Substitutions in a nanobody against a peptide ABC transporter substrate-binding protein

The target is a peptide ABC transporter substrate-binding protein from Cyanophyceae, possibly just one domain of it: MTTSFLANAFQTPTPSVSSSTPAEITSSREPVRVVIFGSKTGVNSTILTLYKLGFAQVNEWSPLLPSSNPGEFMSILVRYILRT

The starting nanobody, numbered sequentially along its chain, is: EVQLQASGGGFVQPGGSLRLSCAASGYTYSLRNVGWFRQAPGKEREFVSAIIDYGGVSTYYADSVKGRFTISRDNSKNTVYLQMNSLRAEDTATYYCAPGQVFGDVYDAEGYDYWGQGTQVTVSS

The two are predicted to dock like this:
């Protein structure tokens, strides 16, 4: 499974990675998943760049996880954003 | 600074079962990302299982334990469990748990830090 569409920007029912039910639909907040795919160094470098730009702290990201492509890795961050 | 405490080891006969527990000392961290590793005398520390929770729970197992071991988490007790069934002599080792780190590969011991004491599992044949 070699998907770079883990964030599910266009489809909520996209594969099991985005299977989180919108438990916060009835609230003012909803989850957004940010996923980085790439080599170990590419993923790590991107996380550090996003930290320097003020997007997220380094420790908010998951450990490096295997993707469906051999040799490709991913890391996941969840943000809660206002719906309204 | 946070160390995870592994417990629940013991002596068991082949085919038996044990449940290991992994808990944080104190209340500093929530146990979202925990890996289990084991080390037998004369061998390198090897990956056993991991549980990762970033918007959904994912579990990982070494091929040698798939179908026999099950990792789980009880958030109300801030404890991760490793249920070990159908134990074999080859499972004899000291078992350790540790929190996963951001840049660490989920399967690699270098991706984990703050190793605590291990718990001995002995499967006598």
């Amino acid at each position: 499974m070699t998907t770079s569409f883990l964030a599910n920007a266009f489809q909520t029912p996209t594969p099991s990675v985005s299977s989180s039910t919108p438990a916060e639909i009835t609230s003012s907040r909803e989850p957004v998943r940010v996923v980085i795919f790439g080599s170990k160094t590419g993923v790590n470098s991107t996380i550090l760049t996003l930290y320097k730009l003020g997007f997220a702290q380094v420790n908010e990201w998951s450990p490096l996880l295997p993707s469906s492509n051999p040799g490709e890795f991913m890391s996941i961050l969840v943000r809660y954003i206002l719906r309204t | 600074e946070v160390q995870l405490q592994a417990s629940g080891g013991g002596f068991v006969q082949p085919g038996g079962s044990l449940r290991l527990s992994c808990a944080a000392s104190g209340y500093t961290y929530s146990l979202r990302n925990v890996g289990w590793f084991r080390q037998a005398p004369g061998k390198e520390r090897e990956f056993v299982s991991a549980i990762i929770d970033y918007g959904g729970v994912s579990t990982y197992y070494a091929d040698s334990v798939k179908g026999r071991f099950t990792i789980s988490r009880d958030n109300s007790k801030n404890t991760v469990y490793l249920q070990m069934n159908s134990l074999r002599a080859e499972d004899t080792a000291t078992y350790y748990c540790a929190p996963g780190q951001v840049f660490g590969d989920v399967y690699d011991a270098e991706g984990y830090d703050y190793w605590g004491q291990g718990t001995q599992v002995t499967v006598s044949s």

Every structure here, and every verdict on whether a substitution helps or harms binding, is computed rather than measured.

1. What happens when the binder takes isoleucine 52 to threonine and valine 57 to glycine in CDR2, with glutamine 101 to phenylalanine in CDR3? The calculation disfavors the set. In the starting design, Ile52 rests against Pro63 and Leu65 in a target loop, Gln101 grazes Pro63, and Val57 has no steady partner. The variant cannot be placed reliably on the target. Threonine may offer that loop too little nonpolar surface, but the three effects cannot be separated.

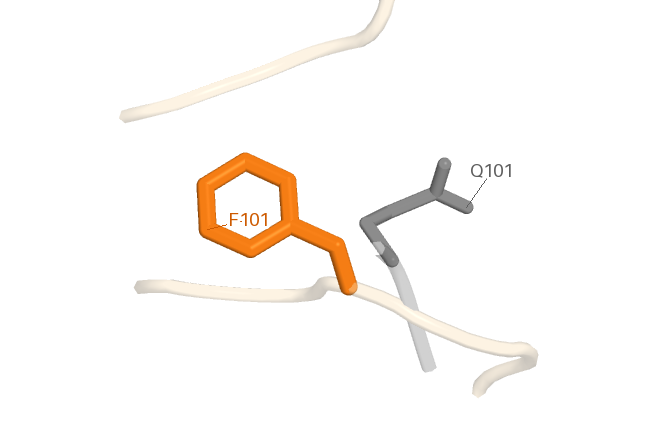
Glutamine 101 to phenylalanine, with no target residue near enough to draw; in the close-ups, old side chains are gray, new ones orange and target residues blue. Dashes in these pictures mark polar contacts in a single prediction; the text goes by what most predictions agree on, which may be fewer bonds.

2. How does the starting design respond to isoleucine 52 to glutamine, glycine 55 to leucine and valine 102 to leucine? These are disfavored. Ile52's nonpolar contact passes to a polar side chain, while bulk is added at Gly55, which skims the target's Arg33 and Val78, and at Val102, which meets its Val58 and Asn59. Either change in character could spoil the fit, and no dependable pose emerges.

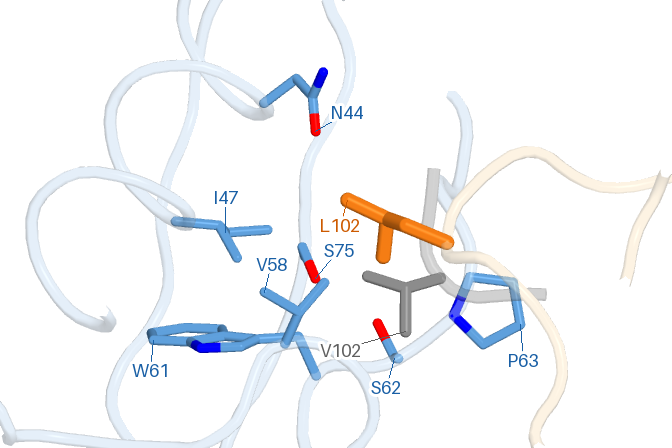
Valine 102 to leucine, with target residues including Ile47, Val58, Trp61 and Pro63.

3. What about glutamine 101 to leucine, valine 102 to proline and tyrosine 107 to phenylalanine, all in CDR3? The calculation favors this combination, which becomes the current lead. The pose shifts, yet Pro102 keeps valine's contacts with the target's Val58 and Asn59, and Phe107 lies on Pro66 as tyrosine does. Leu101 gives up glutamine's faint touch on Pro63. Proline might steady CDR3 by restricting its backbone, but the contacts neither explain the gain nor assign it to one substitution.

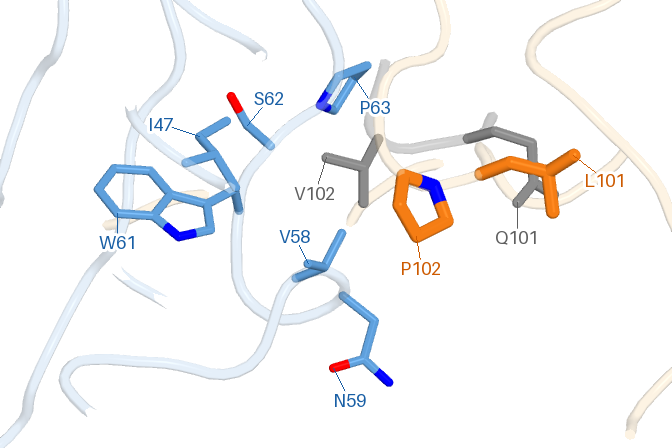
Valine 102 to proline and glutamine 101 to leucine, near the target's Val58, Asn59 and Pro63.

4. Does tyrosine 54 to leucine, alone in CDR2, improve on the current lead? No, it is disfavored. Tyr54 spreads across the target's Trp61, Ser62 and Pro63 and reaches Ile76 on a strand. With leucine, the binder's placement is uncertain. Being hydrophobic is evidently not enough here, and leucine's forked shape may suit this surface poorly.

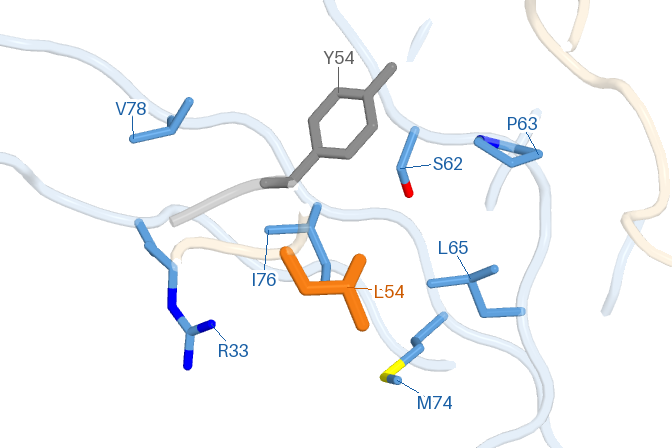
Tyrosine 54 to leucine, with target residues including Ser62, Pro63, Ile76 and Val78.

5. Where do proline 102 to phenylalanine, glycine 104 to serine and aspartate 105 to glutamate take the design? The calculation strongly disfavors them and finds no convincing pose. In the current lead, Pro102 sits against the target's Val58 and Asn59, Gly104 forms a backbone-to-backbone hydrogen bond with Leu64, and Asp105 makes a salt bridge with Lys40. Glutamate keeps the charge, but all three residues grow, which may crowd a closely fitted stretch of CDR3.

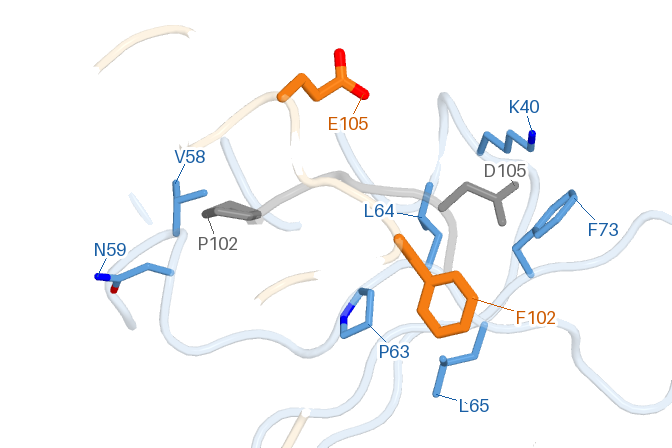
Proline 102 to phenylalanine and aspartate 105 to glutamate, with target residues including Lys40, Val58, Asn59 and Leu64.

6. What follows from asparagine 33 to glycine in CDR1, paired with glycine 55 to proline? The pair is heavily disfavored. The binder's Asn33 leans on the target's Pro63, and glycine removes that side chain. Near the target's Arg33 and Val78, proline restricts a backbone that Gly55 leaves flexible. Either could account for the lack of a settled pose.

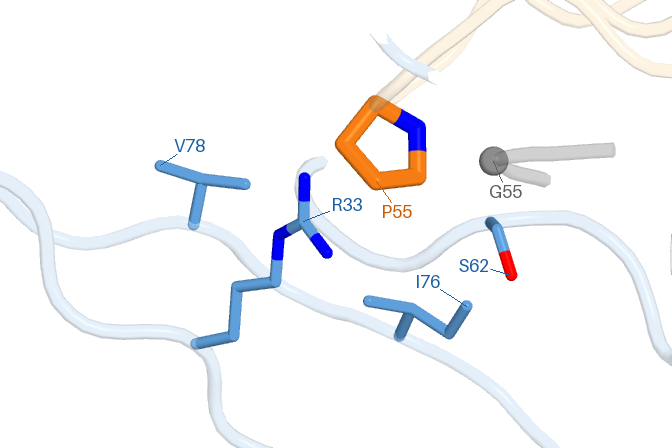
Glycine 55 to proline, beside the target's Arg33, Ser62, Ile76 and Val78.

7. Can the binder accommodate arginine 32 to serine in CDR1 and phenylalanine 107 to glycine? The calculation disfavors this by a wide margin, leaving the pose unresolved. Arg32 only brushes the target's Val78, whereas Phe107 lies against Pro66. Aromatic rings pair well with proline, so losing that ring is a plausible cause, although serine may contribute too.

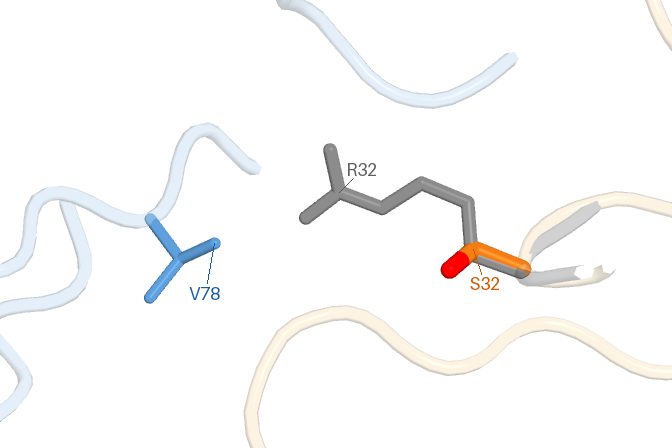
Arginine 32 to serine, near the target's Val78.

8. How do tyrosine 54 to phenylalanine, phenylalanine 103 to tyrosine and phenylalanine 107 to serine fare together? They are disfavored, and the binder finds no clear placement. Position 54 keeps its ring but loses a hydroxyl. Position 103 gains one where phenylalanine nestles among the target's helical Asn44, Ile47, Leu48 and Val58, a largely nonpolar patch that may not welcome it. Position 107 again loses the ring that covers Pro66.

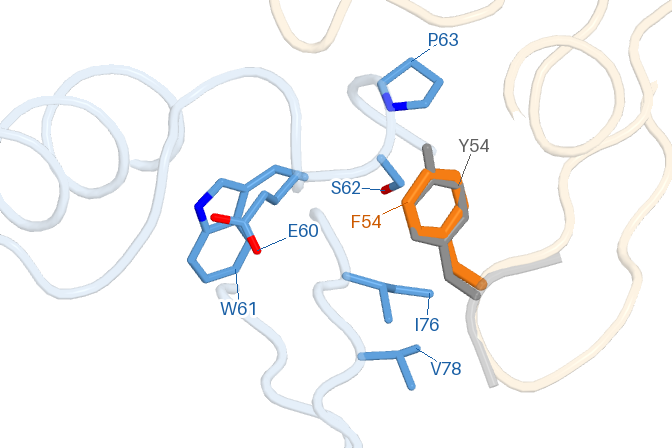
Tyrosine 54 to phenylalanine, with target residues including Trp61, Ser62, Pro63 and Ile76.

9. What does asparagine 33 to isoleucine do by itself? It is strongly disfavored. A hydrophobic residue might seem a natural partner for the target's Pro63, which asparagine touches, yet the variant has no trustworthy pose. Since nothing else changes, the result suggests that asparagine's shape or polarity matters here.

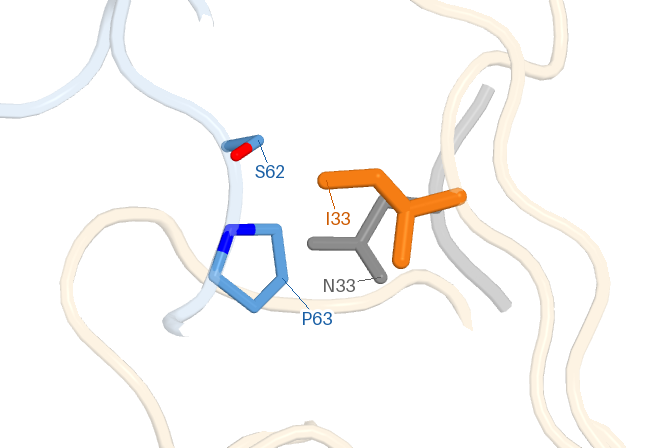
Asparagine 33 to isoleucine, beside the target's Ser62 and Pro63.

10. And asparagine 33 to phenylalanine? The calculation disfavors this too, though less severely than isoleucine. A ring could in principle replace asparagine against the target's Pro63, but no firm pose supports that idea. Size alone cannot explain the results at this position, because the larger replacement does less harm.

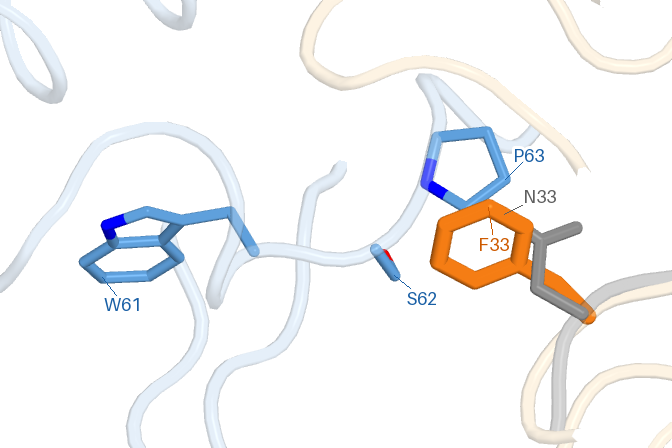
Asparagine 33 to phenylalanine, near the target's Trp61, Ser62 and Pro63.

11. What comes of phenylalanine 103 to leucine, alone in CDR3? This substitution is favored and joins the current lead. Leucine keeps the packing against the target's Asn44, Ile47, Leu48 and Val58, and in a shifted pose its backbone gains a hydrogen bond to Asn44. A smaller side chain that is still nonpolar may let CDR3 settle more snugly against this helical patch.

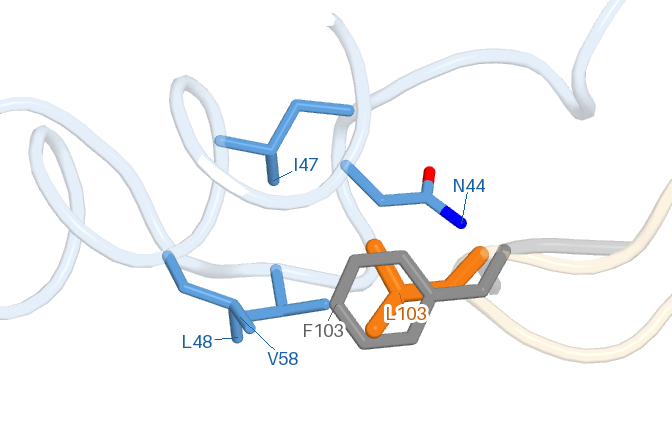
Phenylalanine 103 to leucine, among the target's Asn44, Ile47, Leu48 and Val58.

12. What is the effect of glycine 100 to alanine, leucine 101 to glutamine and aspartate 108 to serine in CDR3? The calculation disfavors the trio. None of the old residues has a steady target contact. Afterward, Ala100 packs against the target's Pro63, Gln101 grazes it, and Ser108 remains unengaged. The pose moves, giving the binder's Tyr54 a hydrogen bond to the target's Trp61 backbone but taking the binder's Asn33 off Pro63. That loss may matter, and new contacts clearly do not guarantee a better prediction.

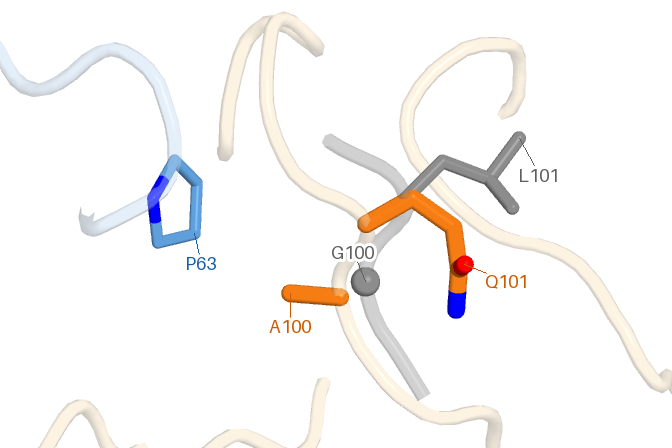
Glycine 100 to alanine and leucine 101 to glutamine, beside the target's Pro63.

13. How does the current lead take asparagine 33 to serine, tyrosine 54 to asparagine and valine 106 to glutamate? These are sharply disfavored, with no credible pose. All three original residues touch the target's Pro63. Val106, in CDR3, also packs against Leu65 and hydrogen-bonds to Leu64, backbone to backbone. A charge on this nonpolar loop could be costly, though the other two substitutions disturb the same surface.

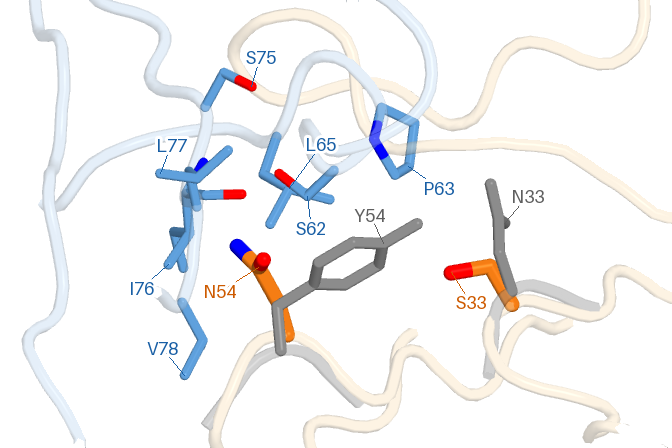
Tyrosine 54 to asparagine and asparagine 33 to serine, with target residues including Ser62, Pro63 and Ile76.

14. What if aspartate 105 to asparagine accompanies valine 106 to glutamate? Again the calculation strongly disfavors the variant and cannot position it with confidence. Asparagine lacks the charge for Asp105's salt bridge with the target's Lys40, while glutamate brings a charge to where valine meets Pro63 and Leu65. Moving the acid one residue along apparently does not compensate, although neither substitution is tested alone.

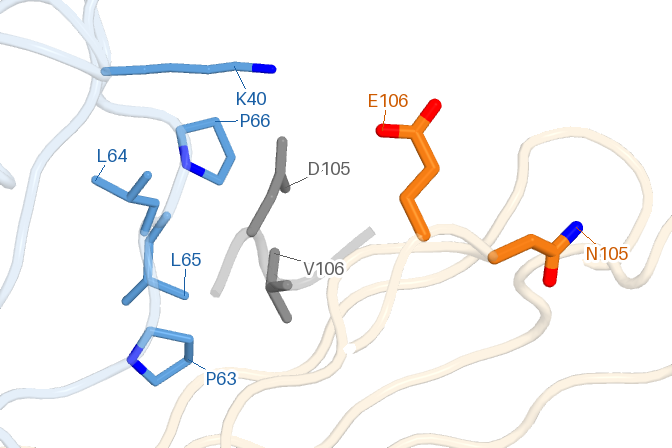
Valine 106 to glutamate and aspartate 105 to asparagine, with target residues including Lys40, Pro63, Leu64 and Leu65.

15. Is anything gained from asparagine 33 to histidine with proline 102 to alanine? No, the pair is disfavored. The pose shifts, but His33 still meets the target's Pro63. Ala102 touches both Val58 and Asn59, whereas Pro102 in the current lead touches only Asn59. These contacts do not explain the decline; losing proline's backbone restraint is one possibility.

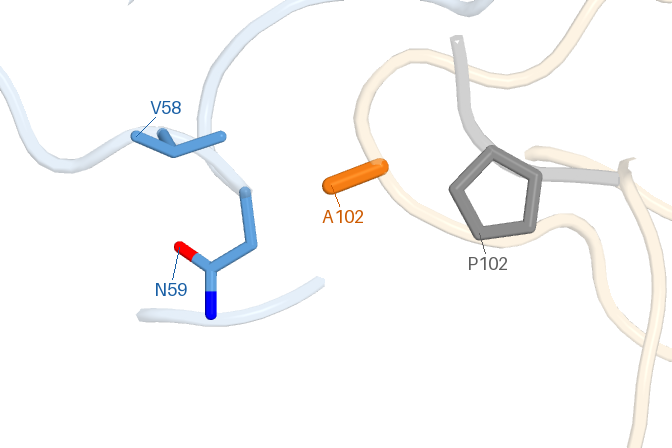
Proline 102 to alanine, beside the target's Val58 and Asn59.

16. What results from isoleucine 52 to methionine and leucine 103 to arginine? The calculation heavily disfavors them, and the arrangement of the complex is left in doubt. Methionine remains nonpolar but has a different shape from the isoleucine lying on the target's Pro63 and Leu65. Arginine brings a long, charged side chain to leucine's place beside Ile47, Leu48 and Val58. That seems the likelier mismatch, though the trial does not isolate it.

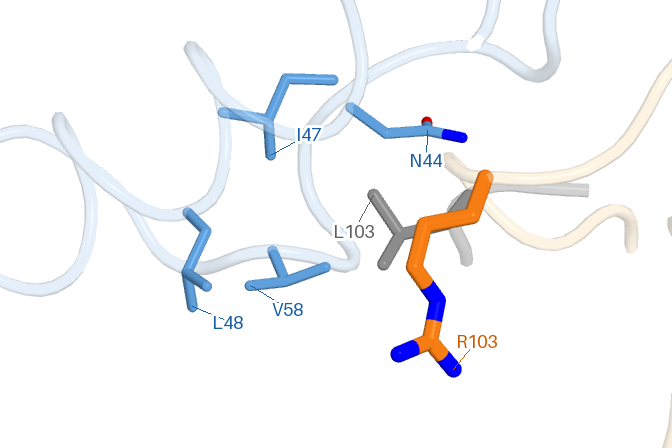
Leucine 103 to arginine, among the target's Asn44, Ile47, Leu48 and Val58.

17. How does tyrosine 54 to threonine fare alongside glycine 100 to alanine? The pair is favored by the calculation, and both enter the current lead. As the pose shifts, Thr54 gives up tyrosine's contacts with the target's Trp61, Ser62 and Pro63, keeps Ile76, and hydrogen-bonds through its backbone to the target's Arg33. Ala100 packs against Pro63, where glycine has no steady contact. Alanine may cover part of what tyrosine leaves, but neither substitution earns the credit alone, and Ala100 also appears in the disfavored trial 12.

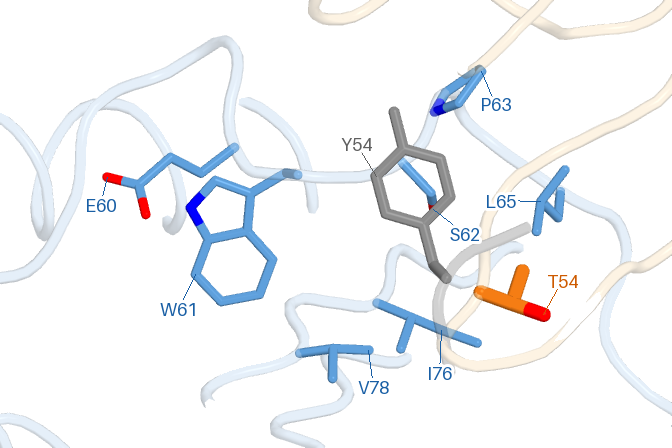
Tyrosine 54 to threonine, with target residues including Trp61, Ser62, Pro63 and Ile76.

The best design overall carries the substitutions from trials 3, 11 and 17: Thr54, Ala100, Leu101, Pro102, Leu103 and Phe107. The calculation favors it greatly over the start, with moderate confidence in the predicted interface. Its sequence is: EVQLQASGGGFVQPGGSLRLSCAASGYTYSLRNVGWFRQAPGKEREFVSAIIDTGGVSTYYADSVKGRFTISRDNSKNTVYLQMNSLRAEDTATYYCAPALPLGDVFDAEGYDYWGQGTQVTVSS

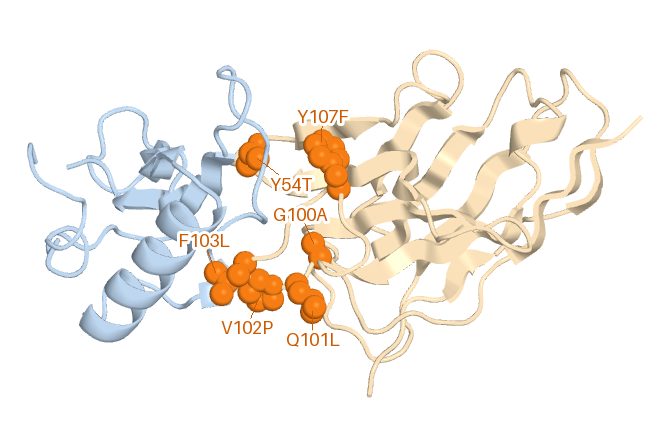
The final complex, with the target pale blue, the binder pale orange and the side chains that differ from the start as orange spheres.

What, then, does this target want from a binder? The predictions favor mostly nonpolar cover for its loop from Pro63 to Pro66, supplied by the binder's Ile52, framework Tyr60, Ala100, Val106 and an aromatic ring at 107. The binder's Asn33 is a polar exception, preferred to every replacement tried. Gly104 and Val106 hold the target's Leu64 through backbone hydrogen bonds.

On the target's helices, the predictions favor leucine over phenylalanine at binder position 103, with compact Pro102 against Val58 and Asn59. The target's Lys40 takes acidic partners, Asp105 and, in the final pose, Asp108. By the strands, binder position 54 needs no ring when threonine comes with Ala100, although leucine alone is disfavored there.

The clearest things to avoid are isoleucine and phenylalanine at binder position 33. With less certainty, since the evidence comes from combined substitutions, the predictions also argue against charge at 103 or 106, extra bulk at 102 and 104, stripping the ring from 107, and replacing Ile52, Gly55 or Asp105.